Scientist: The target is RNA polymerase subunit sigma-70 from Bacteroidota, possibly a single domain of it: MKITEQKFLALINQHKGILYKVSRIYFDKLEDQQDLFQEIILQLWKSVDSFKGDSEFSSWMYRVALNTAIVFFKKQKRKPDKYASIKMEPISPSPYDNEKDLQLVHFYNAVKELNKIEKALILQYIEGFSGKEIAENLGLSEVNVRVRTNRTKNKLQQIIKNQGYEF

The starting design is a 73-residue minibinder: LSESDPGVSAAFRAAVRAMLAEIYAPKSPVRIPLDDFGDGYRRDNGVSGDVTSEELRDLLRRVIFDPEFDLLR

Co-folded model of the target and the binder:
Amino acid sequence: MKITEQKFLALINQHKGILYKVSRIYFDKLEDQQDLFQEIILQLWKSVDSFKGDSEFSSWMYRVALNTAIVFFKKQKRKPDKYASIKMEPISPSPYDNEKDLQLVHFYNAVKELNKIEKALILQYIEGFSGKEIAENLGLSEVNVRVRTNRTKNKLQQIIKNQGYEF
Amino acid sequence: LSESDPGVSAAFRAAVRAMLAEIYAPKSPVRIPLDDFGDGYRRDNGVSGDVTSEELRDLLRRVIFDPEFDLLR
Repeated sequence: MKITEQKFLALINQHKGILYKVSRIYFDKLEDQQDLFQEIILQLWKSVDSFKGDSEFSSWMYRVALNTAIVFFKKQKRKPDKYASIKMEPISPSPYDNEKDLQLVHFYNAVKELNKIEKALILQYIEGFSGKEIAENLGLSEVNVRVRTNRTKNKLQQIIKNQGYEF
Repeated sequence: LSESDPGVSAAFRAAVRAMLAEIYAPKSPVRIPLDDFGDGYRRDNGVSGDVTSEELRDLLRRVIFDPEFDLLR
């Protein structure tokens, strides 16, 4: 389906929270987040003609965003951000400053400690993608996805527990 | 977005810069966007964020801590 540049940008703007969510999970440094954000938009534009409309536009954005992030994260290891694990700072108060928002902050901080495949697995799992969809998106078998996703869930539990926070 | 990227217009680049400025504005509290499951981004109707945050928390609790809960269907 051919889409105008203007229509494409309107759809991206409507769903830009997806791009922020992915960019923040993969990088702590704002420059890298913004670079990834822009790279995802470019990849979406380059591949928009392959969008068949067999899924929601936002779901397709998520798939492209995660695949772009994995490749981009690998390239950026040549310029490692030495502050990545240090910028995980639970001492900074959330702007929402309530118990429910603190749970979200701790969850995001724990996901940041996962490796790039684990991040993609847990985000897709929470977004409700099927095991088949996750396997297709990542080039893994469905059995491998099930095993790795369960292992990632357990790792995430341990990271949150080690932070001293109870859900 | 690179200035040397020939596949996009100046208007395209400006729109992307505007999105970045909006999301990364220093004074704007940035919500964690996990509350937009399935469609990615919540519809901007205003005050429903607290309800969604509670649903997200319940989902996280089930996903992380309920051994009988399985989102993979």

Where does it sit?

Colleague: Binder helix 1 lies along a largely nonpolar surface that includes target L9, F37 and I41. Helices 2 and 3 cover the region around target L104, F107, Y108 and I126, and the tail reaches target R146. These structures and all the binding changes are computed predictions, unconfirmed by measurement.

Scientist: What does L1H/F12L do, in the binder's opening loop and helix 1?

Colleague: Predicted affinity is lower. Binder L1 touches target Q38 and L42, while binder F12 rests against target E5, F8, L9, I41 and W45. The mutant cannot be placed reliably, and neither replacement can be blamed alone.

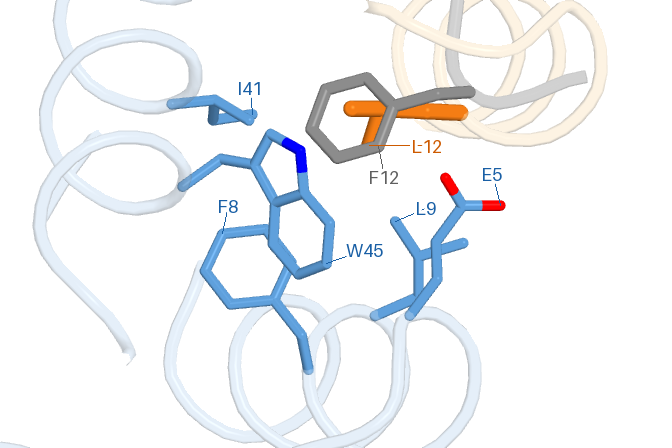
F12L near target F8, I41 and W45, with the old side chain gray, the new one orange and target residues blue. Each close-up shows one of several predicted models, with close polar atoms joined by dashes; the text counts only contacts that most of the models share.

Scientist: And Y41N, in helix 2?

Colleague: It is predicted to be damaging. Binder Y41 has no lasting contact with the target, and the mutant's placement is uncertain, so contacts offer no explanation. The ring might support the binder's own fold.

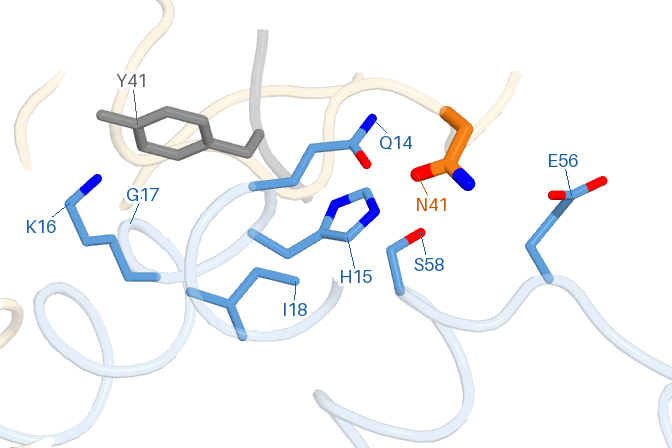
Y41N laid onto the earlier design's pose, near target H15, K16 and G17.

Scientist: What about S53Y, in helix 3?

Colleague: It is predicted to be tolerated. Serine grazes target D101, and tyrosine leans on both D101 and L104 without evident benefit. The starting sequence remains the working design.

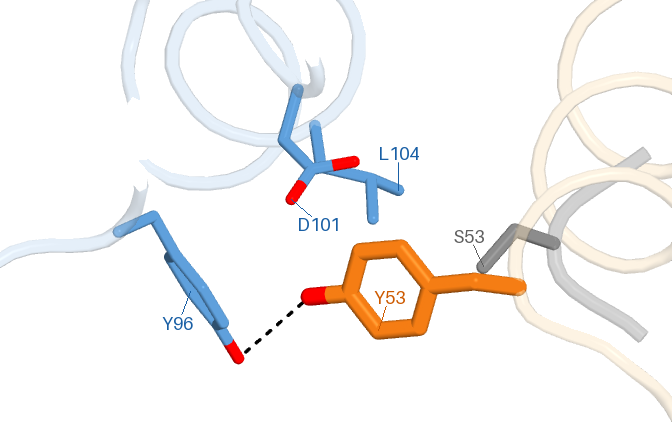
S53Y with target Y96, D101 and L104.

Scientist: How does L59Y fare, further along that helix?

Colleague: The modelled interface improves. Leucine only brushes target I126, whereas tyrosine hydrogen-bonds to its backbone, which may help anchor the helix. Binder L60 also gains contact with target I126, and binder R43 with target G128. L59Y enters the working design.

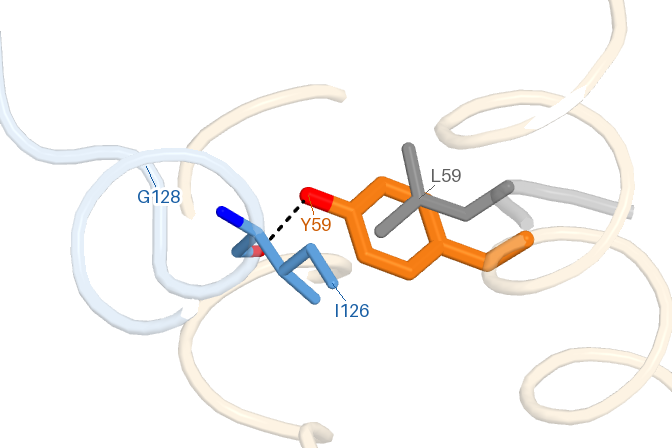
L59Y with target I126 and G128.

Scientist: What happens with R43N, in helix 2?

Colleague: This mutant is predicted to bind worse. Arginine hydrogen-bonds to the backbone of target E127 and touches target G128. Asparagine keeps neither contact, probably because it is too short, and the binder shifts. R43 stays.

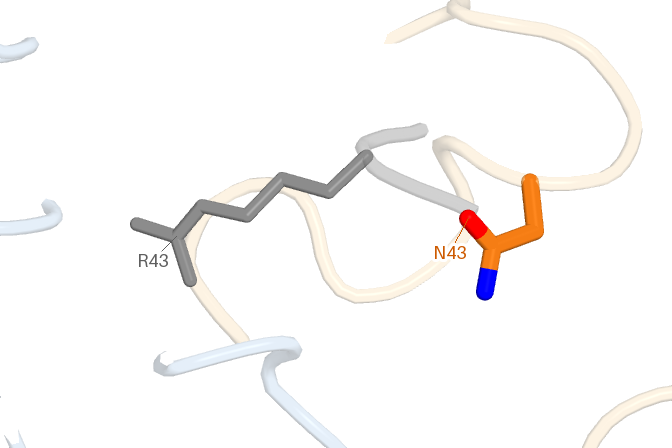
R43N, with the old binder laid onto the new pose and no target residue near enough to draw.

Scientist: And R61S, in helix 3?

Colleague: Predicted affinity is about the same. Serine gives up arginine's hydrogen bond to the backbone of target F167. Salt bridges appear from binder D36 and D39 to target K100 and K21, respectively, and may compensate. The working design keeps R61.

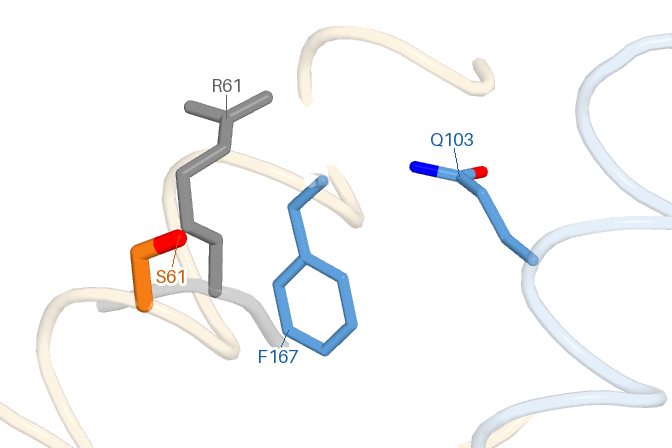
R61S with target Q103 and F167.

Scientist: What comes of P33V/D44V, both in helix 2?

Colleague: Predicted affinity is far higher. In the working design, neither original residue holds a steady contact. Binder V33 now nestles against target L104 and Y108, while binder V44 skims target I126, E127 and G128. Covering nonpolar surface with valine plausibly helps, but the binder also repositions, and neither replacement is isolated. Both are carried forward.

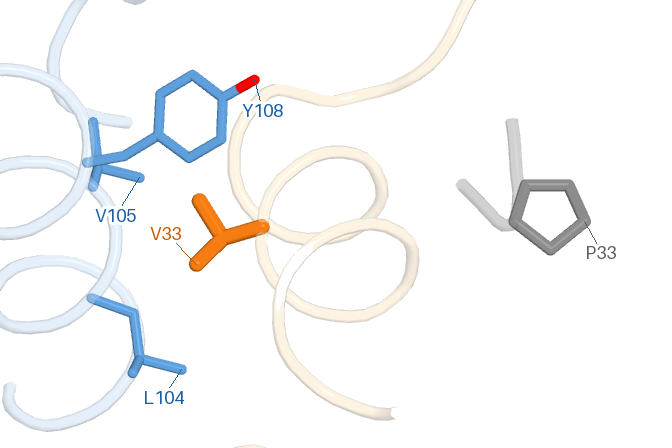
P33V near target L104, V105 and Y108, with the old binder laid onto the new pose.

Scientist: What does I23L do in helix 1?

Colleague: It is predicted to be neutral. Both isomers meet target Y20 and F37. Leucine also reaches target K16, but brings no clear gain and is not adopted.

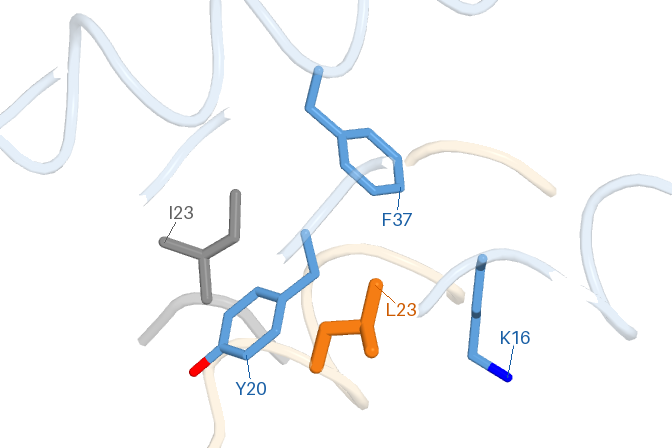
I23L near target K16, Y20 and F37, with the old binder laid onto the new pose.

Scientist: How about reversing a charge in helix 3 with R57E?

Colleague: Predicted binding hardly changes. Glutamate removes a positive charge near target K100 but loses a hydrogen bond to target Q103, and these effects may cancel. Both side chains lie against the same residues, and R57 stays.

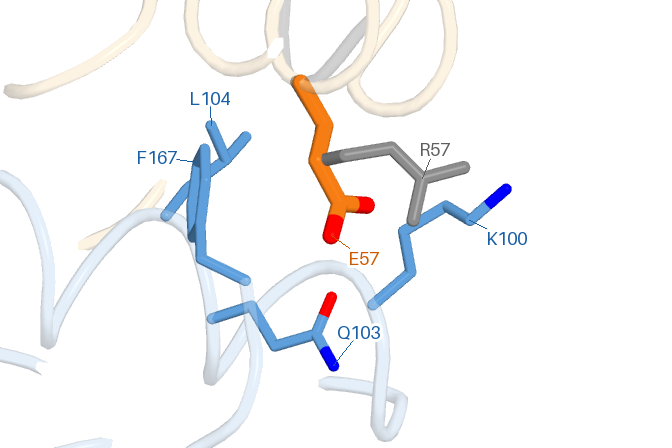
R57E with target K100, Q103, L104 and F167.

Scientist: And Y59F, which removes the tyrosine's hydroxyl?

Colleague: It is predicted to be tolerated, although the hydrogen bond to target I126 disappears. That suggests the earlier gain over leucine owes more to the aromatic ring than to that bond. The working design retains Y59.

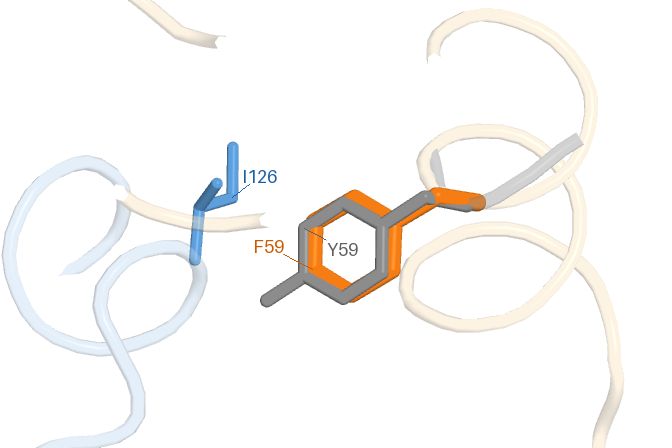
Y59F beside target I126.

Scientist: What about D36V, in helix 2?

Colleague: It is predicted to strengthen binding. Aspartate forms a salt bridge with target R24 and a hydrogen bond with target Y108. Valine trades these for packing against target K21, R24, I25 and Y108. Lysine and arginine have long hydrocarbon stems, so this patch may suit a nonpolar group better than a charge that must shed water. D36V joins the working design.

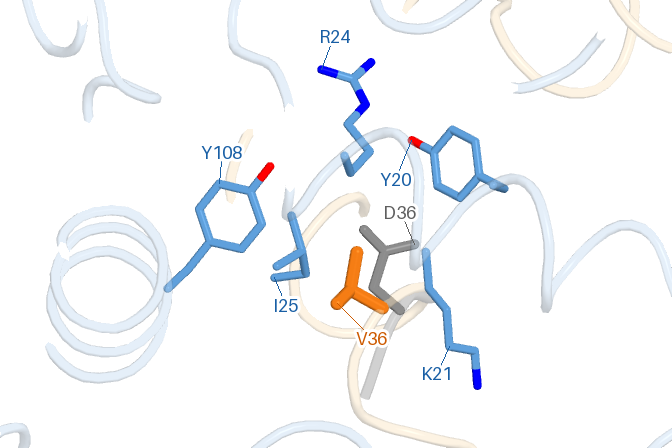
D36V with target K21, R24, I25 and Y108.

Scientist: How does I23L behave on this background?

Colleague: Predicted affinity is again level. Either side chain touches target K16, Y20 and F37, so the branching seems unimportant. I23 stays.

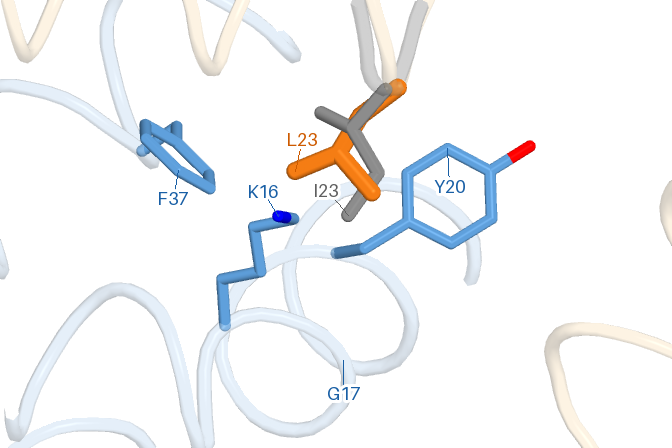
I23L with target K16, G17, Y20 and F37.

Scientist: And L20Q, a turn earlier in helix 1?

Colleague: The modelled interface holds steady. Glutamine preserves leucine's contacts with target Q34, F37 and Q38 and adds a hydrogen bond to Q38. That bond may only repay the cost of burying an amide, and L20 is kept.

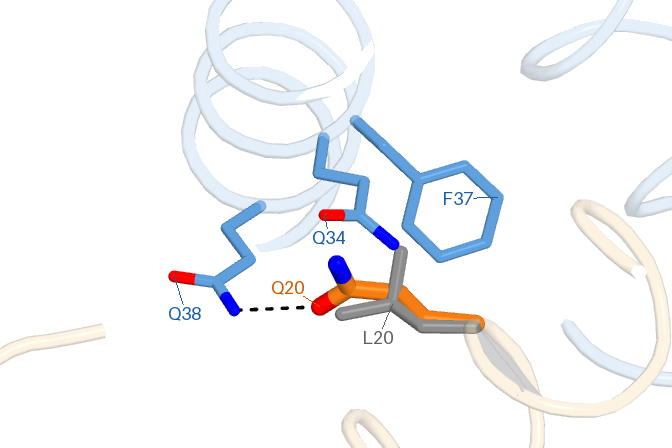
L20Q with target Q34, F37 and Q38.

Scientist: What does Y24F/V63L do, across helices 1 and 3?

Colleague: The pair is predicted to bind about as well. Binder F24 keeps the ring's packing but loses hydrogen bonds to target S23 and Q33. Binder L63 still meets target Y125, adding contact with target I126 and a backbone hydrogen bond to target K153. Neither is carried forward.

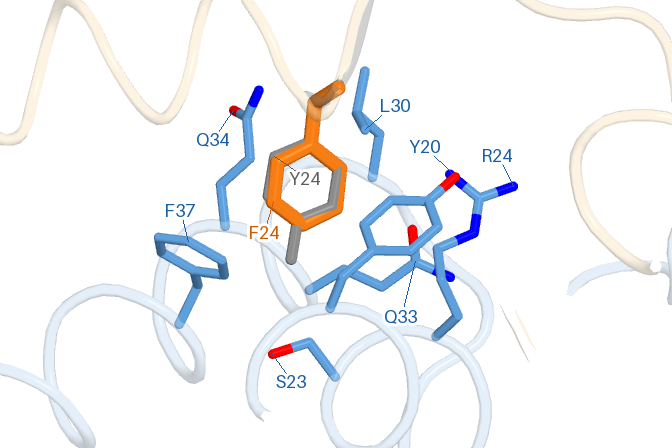
Y24F with target Y20, S23, L30, Q33 and F37.

Scientist: What about I64F, in helix 3?

Colleague: Predicted affinity is essentially unchanged. Isoleucine already sits among target F107, I122, Y125, I126 and L156. Phenylalanine fits there too and reaches target K153, so the pocket seems to accept extra bulk without rewarding it. I64 stays.

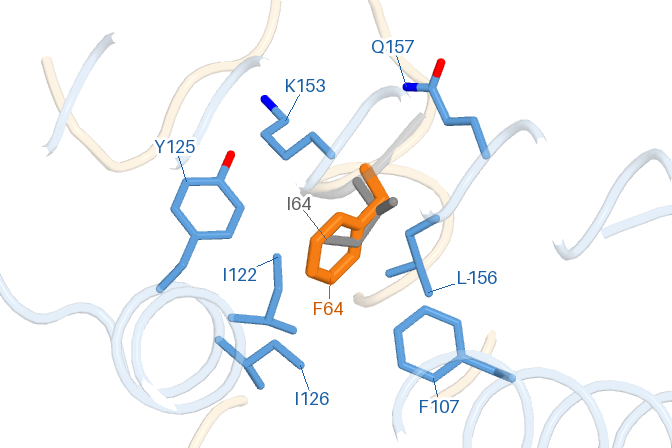
I64F with target F107, I122, Y125, I126, K153 and L156.

Scientist: And Y24F alone?

Colleague: It is predicted to be tolerated. The ring still lies against target Y20, L30, Q33, Q34 and F37, so the hydroxyl's bonds appear dispensable even without V63L. The working design is unchanged.

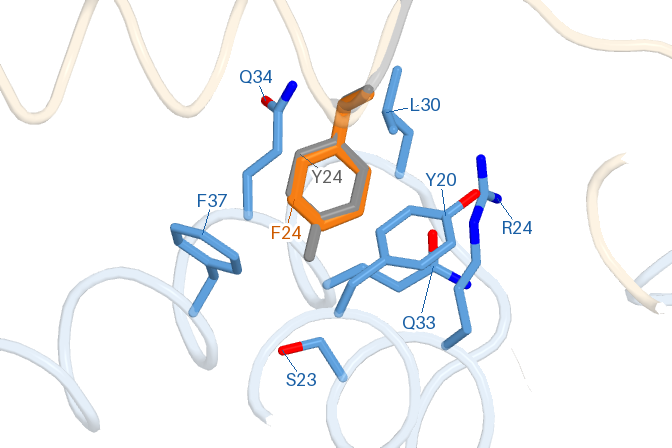
Y24F among target Y20, S23, Q33, Q34 and F37.

Scientist: How does M19F/L60M fare, in helices 1 and 3?

Colleague: The modelled interface deteriorates sharply. Binder F19 has the same neighbours as methionine, including target I12 and F37. Binder M60 loses leucine's contacts with target F107 and I126, keeping F167 and picking up L104, and helix 2 contacts rearrange. A rigid ring may crowd one site, or methionine may fill the other poorly, but the effects cannot be separated. Both are left out.

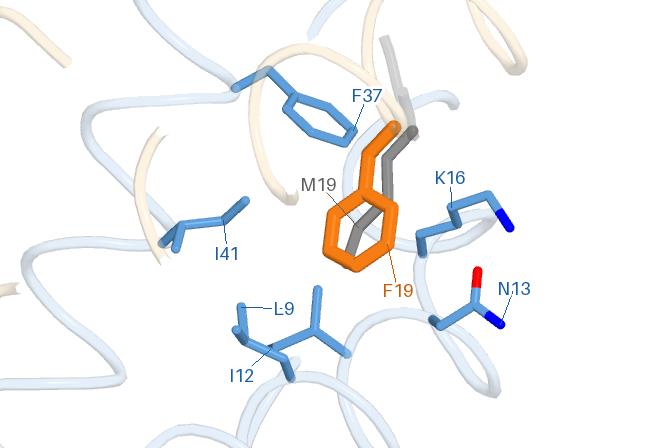
M19F with target L9, I12, N13, K16 and F37.

Scientist: What happens with F12K, in helix 1?

Colleague: Predicted affinity stays about the same, and F12 is retained. Lysine keeps target E5 and L9 but loses F8, I41 and W45. The contacts don't explain why this costs so little, but it cautions against blaming the L1H/F12L result simply on the missing ring.

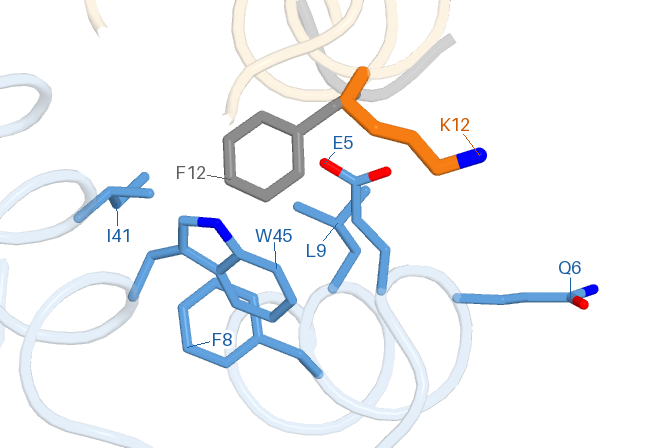
F12K with target E5, F8, L9, I41 and W45.

Scientist: Which design comes out best overall?

Colleague: The one carrying P33V/D36V/D44V/L59Y, which is predicted to bind far better than the start: LSESDPGVSAAFRAAVRAMLAEIYAPKSPVRIVLDVFGDGYRRVNGVSGDVTSEELRDYLRRVIFDPEFDLLR

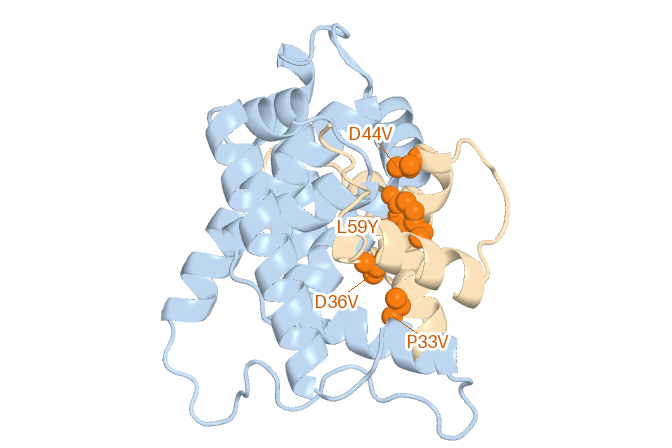
The whole final complex, with the target pale blue, the binder pale orange and side chains that differ from the start as orange spheres.

Scientist: So what does this target want from a binder?

Colleague: The predictions favor broad nonpolar coverage by all three helices. Binder F12, M19, L20, I23 and Y24 line the surface around target L9 and F37. Binder V33, V36 and F37 surround target Y108, while binder L60 and I64 cover target F107 and I126.

On the binder, they favor valine over aspartate at 36, valines at 33 and 44 taken together, an aromatic ring at 59 and arginine at 43. There is latitude at 12, 20, 53, 57 and 61, and similar nonpolar or aromatic side chains serve at 23, 24, 63 and 64. They disfavor Y41N, R43N and the pairs L1H/F12L and especially M19F/L60M. An added hydrogen bond or contact does not by itself promise higher predicted affinity.